# Designing a minibinder for an HD-GYP domain-containing protein

The target is an HD-GYP domain-containing protein from Bacillota.

Target sequence: MKNLRRHMYNVAVLSRKLGSRYGLTGKEMKCLGMAAGFHDVGKKFISSSILFRKGKLTPGEYEIIKMHPVIGADILRKDGFDPAVVEAVKHHHERWDGTGYPDGLKGEEIPLYSRIISIADAYDAMVSGRPYREPVASFKAVNEIFRCSGTQFDPELVKLFLTIQKEDELVCSR

Starting binder sequence: LTIQNAMDILMMIQIALEEYGDGDDQNVRALRRHKRRYKAILIELVKESGDEEDEAAAKPVLAR

The predicted pose of the binder on its target:
Amino acid sequence: MKNLRRHMYNVAVLSRKLGSRYGLTGKEMKCLGMAAGFHDVGKKFISSSILFRKGKLTPGEYEIIKMHPVIGADILRKDGFDPAVVEAVKHHHERWDGTGYPDGLKGEEIPLYSRIISIADAYDAMVSGRPYREPVASFKAVNEIFRCSGTQFDPELVKLFLTIQKEDELVCSR
Amino acid sequence: LTIQNAMDILMMIQIALEEYGDGDDQNVRALRRHKRRYKAILIELVKESGDEEDEAAAKPVLAR
Repeated sequence: MKNLRRHMYNVAVLSRKLGSRYGLTGKEMKCLGMAAGFHDVGKKFISSSILFRKGKLTPGEYEIIKMHPVIGADILRKDGFDPAVVEAVKHHHERWDGTGYPDGLKGEEIPLYSRIISIADAYDAMVSGRPYREPVASFKAVNEIFRCSGTQFDPELVKLFLTIQKEDELVCSR
Repeated sequence: LTIQNAMDILMMIQIALEEYGDGDDQNVRALRRHKRRYKAILIELVKESGDEEDEAAAKPVLAR
């Protein structure tokens, strides 16, 4: 409930920071924020018994979870969202190295907004899952994103992300 | 689709309208269609439930 609002806010804020540093403006920034806010809407149509399962997922359960980008994109398409928003949601689990889903897009085949959102989503997932308040946990999340540059994440966008995080560290004195 | 998930979707829409809803572009119009759709779905789910607790939970969301 409040985790939904917090997640949407955090992913949208970080996505817009990345988008701004990339040079996006005006309508592009609105599309990016919209896609970031709705990127996981498809999960609302997946059984909670699968989505929140403890332990190892079966191959079939894993395939069901992997549908959420397509489900989310279809939901948004039906209501007439800009194709840029729809495609961003559809591909936000593609990986830069081409091993992601749903289509296995590689490199710049992945929509720019999807590449931005994937970094922001991964960061928020790591820092929000911690039980303690911690500059250290943020540092670990930053290190993991850095380690995945060129595999999971667009290396140019990782550079921008690292710059943003370094600036935030200096401002917050943390 | 559950009542809680429909309410969550309407919350996502309201957040987006507060942030981006001051224009009249394709996405703002899509958000308004999205809102109408999920309000209608929520009304039907509450009706099918017949549960007063569900009705009370949905009321402030539907008033938006």

Every structure and binding outcome here is a computed prediction, and none has been measured.

## 1. What do D8T, M11L, I13T and D25E do to the starting binder?

Together they are predicted to be neutral, and the starting design remains the parent sequence. The binder's Thr8 gives up the salt bridge that Asp8 makes with target Lys44, and Thr13 only grazes target Phe38. However, Leu11 packs more closely against target Met1 and Leu4, and Glu25 preserves the salt bridge to target Lys30. Gains and losses may cancel.

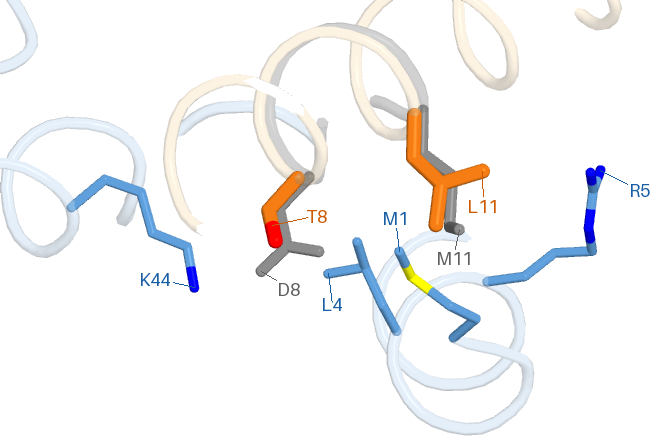
D8T and M11L near target Met1, Leu4, Arg5 and Lys44, with old side chains gray, new ones orange and target residues blue. Each close-up shows one of several predicted models, with close polar atoms joined by dashes; a bond that most other predictions lack is treated as absent in the text.

## 2. How does the first helix respond to N5H and E19V?

This variant is expected to be a much weaker binder and is dropped. Like Asn5, the binder's His5 hydrogen-bonds to the backbone of target Lys44, but uncharged Val19 cannot replace Glu19's salt bridge to target Arg16. Binder Ile9 also loses target Phe45, and binder Tyr20 loses its backbone hydrogen bond to target Lys30. Either substitution could be responsible.

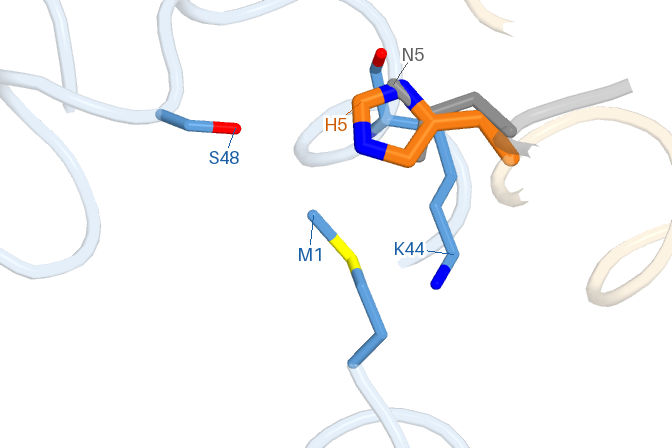
N5H with target Met1, Lys44 and Ser48.

## 3. What follows from M12V, A16V, E19Y and A30W?

The set is predicted to be strongly deleterious and is discarded. No reliable binding pose emerges, so only the parent offers clues. There, binder Met12 reaches target Leu4, Met8, Phe38 and Val41, a span that valine may be too short to cover. Larger residues at binder Ala16 and Ala30 could crowd target Phe38 and the Gly80–Phe81 loop, while Tyr19 removes the charge that pairs with target Arg16.

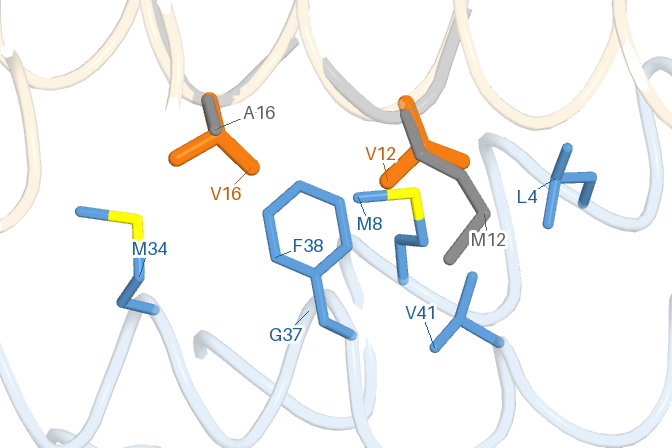
M12V and A16V laid onto the parent's pose, near target Leu4, Met8, Phe38 and Val41.

## 4. Where do I9W, G23E, L31Y and R37K lead?

They are computed to be highly unfavorable, and the parent stays. The complex cannot be modeled with confidence. In the parent, binder Ile9 sits against target Val41, Lys44 and Phe45, and binder Leu31 against target Met34, Phe38 and Phe81. Large rings may not fit these spaces. Lys37 keeps the positive charge that faces target Asp79, and Gly23 has no steady contact to lose.

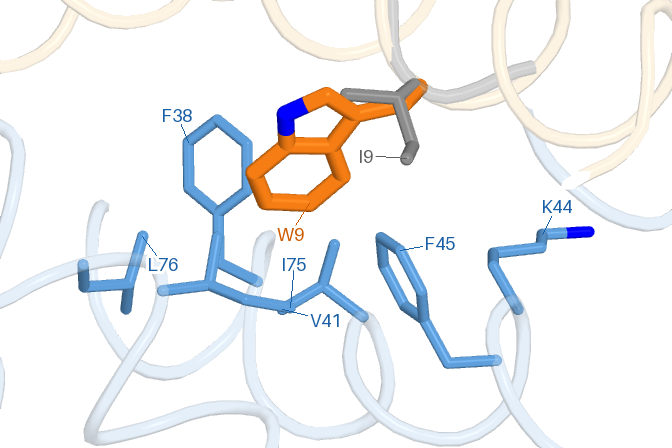
I9W laid onto the parent's pose, near target Phe38, Val41, Lys44 and Phe45.

## 5. What happens with I13A and I15F?

The variant is expected to be a stronger binder and becomes the parent sequence. On the binder's first helix, Phe15 meets target Arg5 and Met8 just as Ile15 does, while Ala13 largely withdraws from target Phe38. Binder Leu31 loses target Met34. A flat ring can lie favorably along an arginine side chain, which may explain the gain, although the two substitutions are not tested separately.

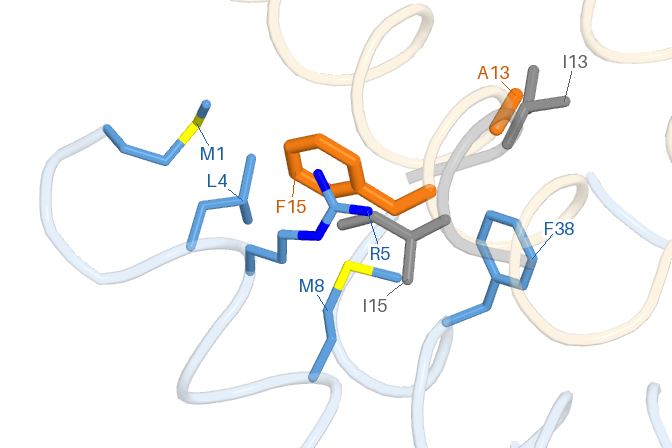
I15F and I13A with target Arg5, Met8 and Phe38.

## 6. How does the binder fare with N5A, A16S, Q26L and Y38L?

The predicted effect is severely deleterious, so none is kept. Without a trustworthy pose, the reasons are tentative. Alanine and leucine cannot make the side-chain hydrogen bonds that binder Asn5 and Gln26 offer to the backbones of target Lys44 and Gly80. Ser16 would bring a polar group to target Phe38, and Leu38 removes the ring resting on target Phe45 and Ile75.

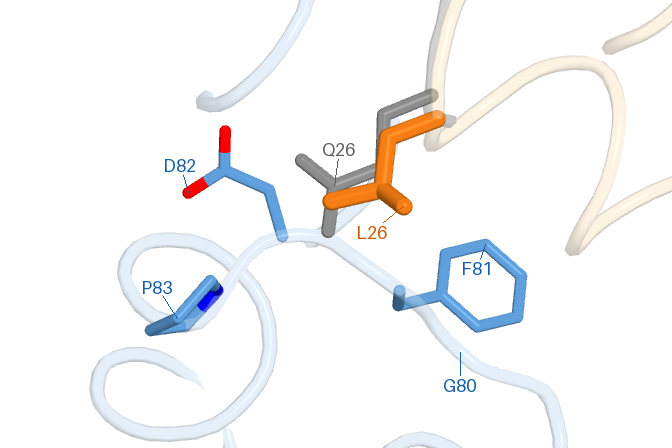
Q26L with target Gly80, Phe81, Asp82 and Pro83.

## 7. What is the effect of L10A, H34M, I43T and A56E?

These substitutions are predicted to be beneficial, and all four enter the parent sequence. Only position 34, on the binder's second helix, steadily touches the target. Methionine there gives up histidine's hydrogen bond to target Asp79 but packs against Phe38 as well as Asp79 and Phe81. Binder Leu31 also regains target Met34. A flexible, nonpolar chain plausibly suits this aromatic patch, though the other substitutions could contribute indirectly.

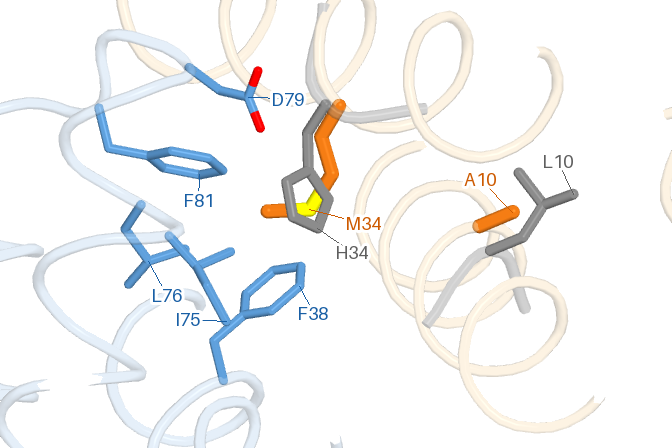
H34M and L10A, with target Phe38, Asp79 and Phe81.

## 8. What comes of I9A, A13G, A16L and A30V?

A far weaker binder is expected, and the parent is retained. The variant finds no dependable pose. Ala9 would strip away packing against target Val41, Lys44 and Phe45, and Gly13 could loosen the binder's first helix. Leu16 and Val30 add bulk where alanines sit against target Phe38 and the Gly80–Phe81 loop.

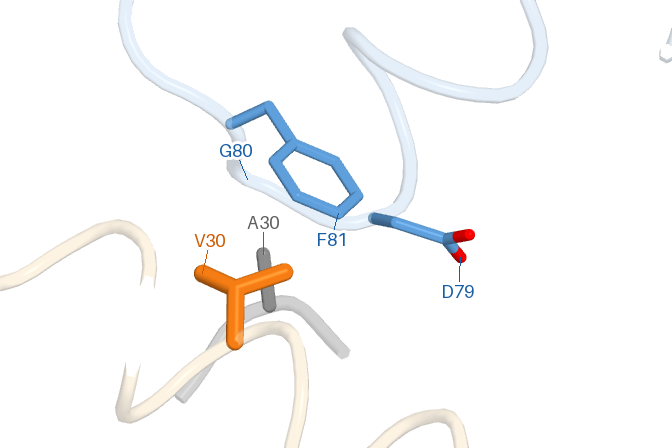
A30V with target Asp79, Gly80 and Phe81.

## 9. What if F15I and M34H restore two starting residues?

The pair is computed to be unfavorable and is not adopted. The binder's Ile15 makes no steady contact where Phe15 leans on target Arg5, and binder Asp8, Met11 and Met12 lose packing around target Met1 and Leu4. His34 recovers its hydrogen bond to target Asp79, and binder Glu19 pairs again with target Arg16, yet these do not compensate. At least one of Phe15 and Met34 therefore seems to help the binder.

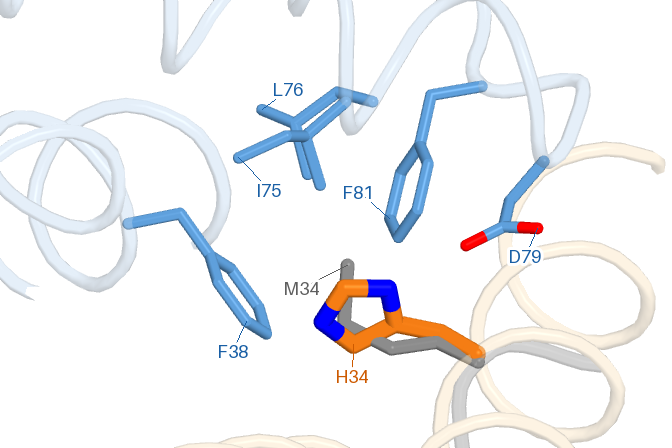
M34H with target Phe38, Asp79 and Phe81.

## 10. How do two phenylalanines, D8F and Y20F, perform?

They are predicted to be strongly deleterious and are set aside. The binder's Phe8 adds packing on target Met1 but forfeits the salt bridge to target Lys44. Phe20 stays on target Gly33 and Met34 and keeps its backbone hydrogen bond to Lys30, but no longer packs against that lysine. Binder Ile9 loses target Val41. Since the variant with Thr8 is neutral, the missing salt bridge alone is an unlikely explanation.

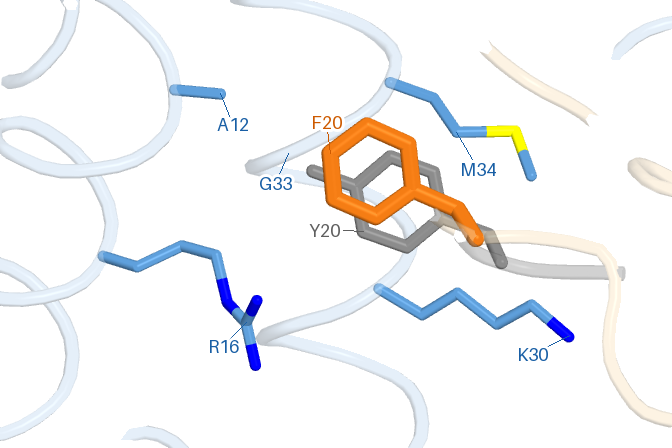
Y20F with target Arg16, Lys30, Gly33 and Met34.

## 11. What about M11W, N27V, A30M and M34V?

This combination is computed to be very unfavorable, leaving the parent unchanged. Its pose is too uncertain to interpret. Val27 cannot reproduce binder Asn27's hydrogen bond to the backbone of target Asp82, and Val34 may fall short of target Phe38 and Phe81. Met30 and Trp11 may be too large beside the target's Gly80 and Met1, respectively.

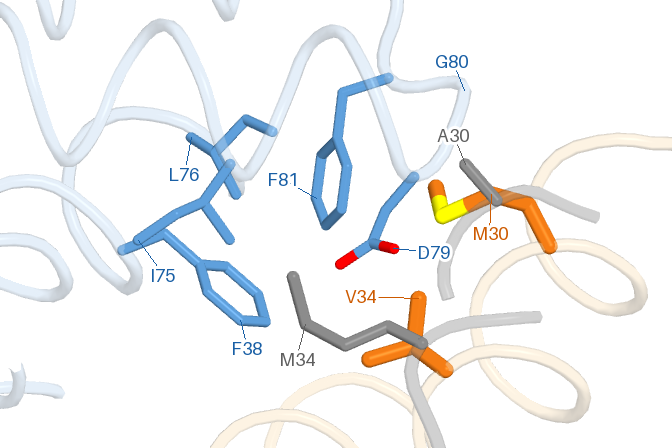
M34V and A30M with target Phe38, Asp79, Gly80 and Phe81.

## 12. What do E18S, D25S, M34S and Y38H bring?

The result is expected to be a much weaker binder and is not carried forward. Serines at binder positions 18 and 25 lose salt bridges to target Arg5 and Lys30. Ser34 hydrogen-bonds to target Asp79 but abandons Phe38 and Phe81, and His38 leaves target Phe45. As with histidine at position 34, a hydrogen bond to Asp79 does not appear to offset the losses.

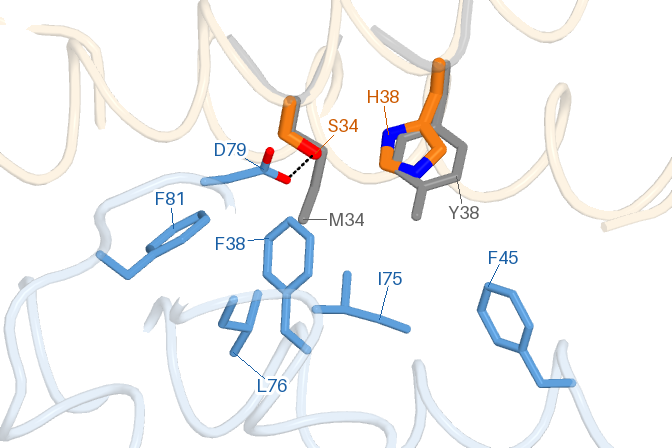
M34S and Y38H with target Phe38, Phe45, Asp79 and Phe81.

## 13. How do L1H, M12R, R33T and Y38S play out?

Their predicted effect is deleterious, and the parent stands. The binder's Arg12 loses target Leu4 but gains a salt bridge to Asp40 and a hydrogen bond to the backbone of Gly37. Meanwhile, His1 and Ser38 both let go of target Phe45, and Thr33 lacks Arg33's hydrogen bond to the backbone of target Asp79. These losses may outweigh the new polar contacts.

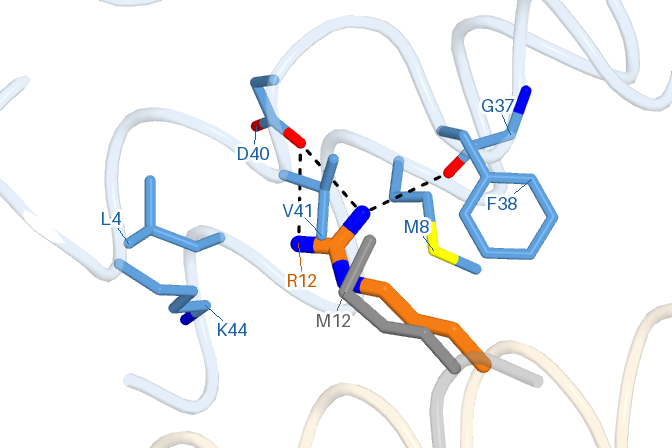
M12R with target Leu4, Gly37, Phe38 and Asp40.

## 14. Where do L1V and F15Y leave the binder?

They are predicted to be neutral, so the parent keeps Leu1 and Phe15. The binder's Val1 still rests on target Phe45, and Tyr15 lies against target Arg5 while also reaching Met8. Both preserve the character of the residue they replace, suggesting that a nonpolar group at position 1 and a ring at position 15 matter more than exact identity.

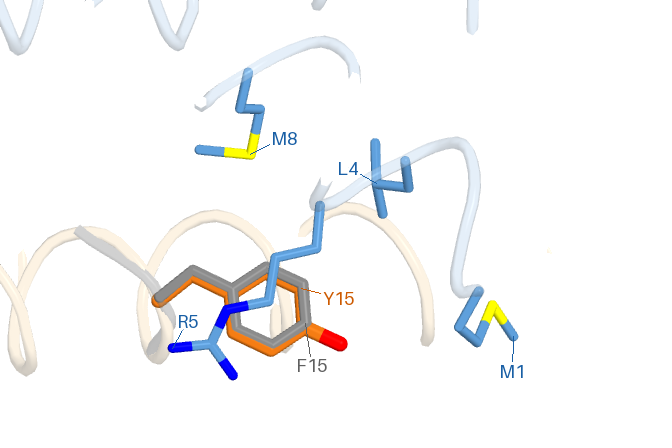
F15Y with target Met1, Leu4, Arg5 and Met8.

## 15. What results from D25N and A30R?

The two are computed to be highly unfavorable and are rejected. No credible pose is found. Asn25 removes the binder charge that pairs with target Lys30, and Arg30 puts a long side chain where alanine nestles against target Gly80 and Phe81. Every variant enlarging binder position 30 loses its pose, which suggests tight space, though each carries other substitutions.

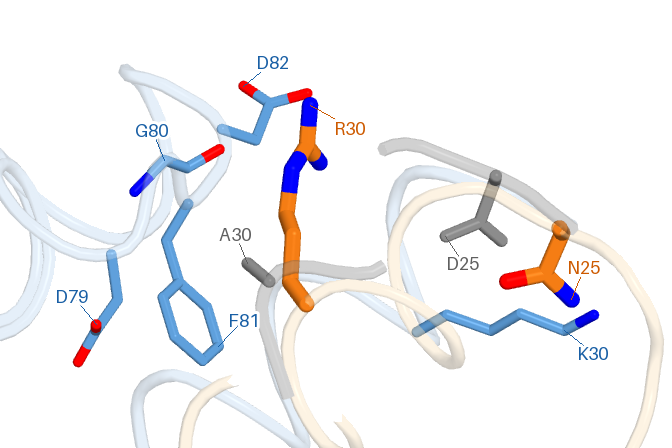
A30R and D25N with target Lys30, Asp79, Gly80 and Phe81.

## 16. How does the interface take D8W, A13V, F15Q and V61T?

Expect a far weaker binder, which does not replace the parent. The binder's Trp8 spreads over target Met1, Lys2, Arg5 and Lys44 but makes no salt bridge, and Val13 packs on target Phe38. Gln15 only brushes target Arg5, and binder Glu18 loses its salt bridge to that arginine. Thr61, on the third helix, loses a marginal touch on target Met1. The added packing apparently cannot make up for the disruption around Arg5 and Lys44.

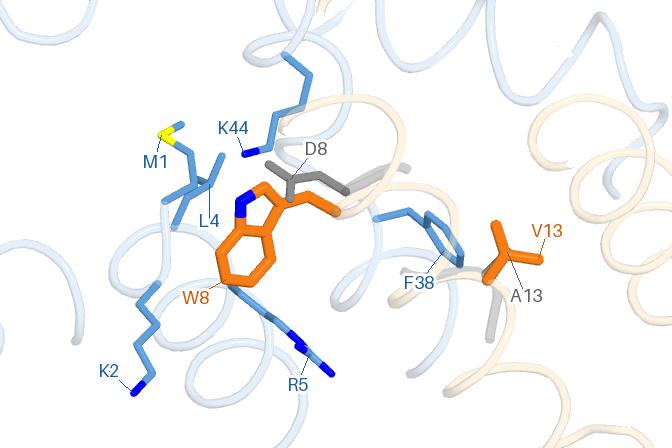
D8W and A13V with target Met1, Arg5, Phe38 and Lys44.

## 17. What do L1N, N5D, M12R and E18Y do together?

The variant is predicted to be deleterious and is not kept. The binder's Asp5 trades a hydrogen bond to target Lys44's backbone for a salt bridge with its side chain. Arg12 again pairs with target Asp40, but loses Leu4 and Val41 and sits near the like-charged Lys44. Asn1 leaves target Phe45, Tyr18 leaves target Arg5, and binder Asp25 loses target Lys30. Again, new salt bridges seem insufficient to repay the losses.

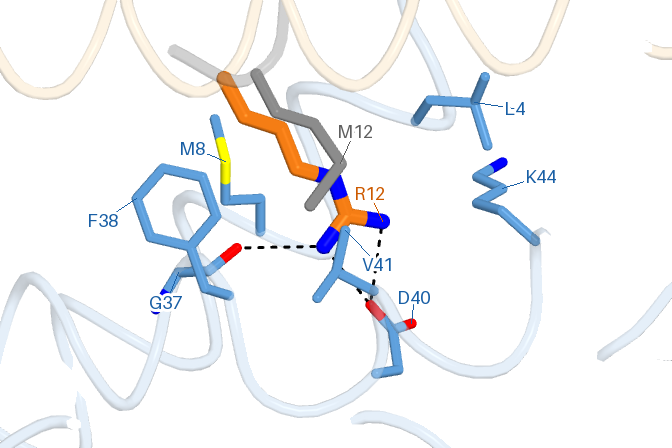
M12R with target Gly37, Asp40, Val41 and Lys44.

## The resulting design

Variant 7 is the best overall, carrying L10A, I13A, I15F, H34M, I43T and A56E. Its interface is modeled with confidence, and it is expected to be a much stronger binder than the starting design.

Final binder sequence: LTIQNAMDIAMMAQFALEEYGDGDDQNVRALRRMKRRYKAILTELVKESGDEEDEEAAKPVLAR

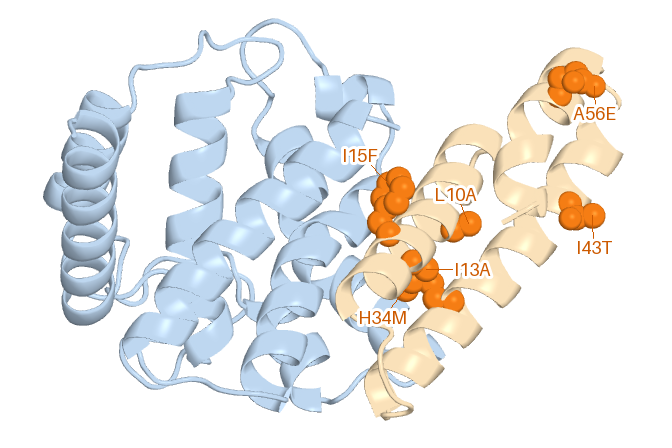
The final complex, with the target pale blue, the binder pale orange and side chains that differ from the start as orange spheres.

## What does this target want from a binder?

The predictions favor a nonpolar center, with binder Ile9, Met12, Leu31 and Met34 covering the target surface around Phe38, Val41 and Phe81. They also favor an aromatic ring at binder position 15 against target Arg5, and Leu or Val at position 1 joining Tyr38 on target Phe45. Alanine appears to suit the close approaches at positions 16 and 30.

Around this center, the favored design pairs binder Asp8, Glu18, Asp25 and Arg37 with target Lys44, Arg5, Lys30 and Asp79, respectively. Binder Asn5, Gln26, Asn27 and Arg33 hydrogen-bond to the target's backbone, and Tyr20 packs against target Lys30, Gly33 and Met34.

The predictions argue against enlarging binder positions 16 and 30, placing bulky rings at 8, 9 or 31, removing the negative charge at 18, 19 or 25, and exchanging nonpolar packing for polar contacts at 12 or 34. Because every variant combines substitutions, these preferences are inferences from groups of changes.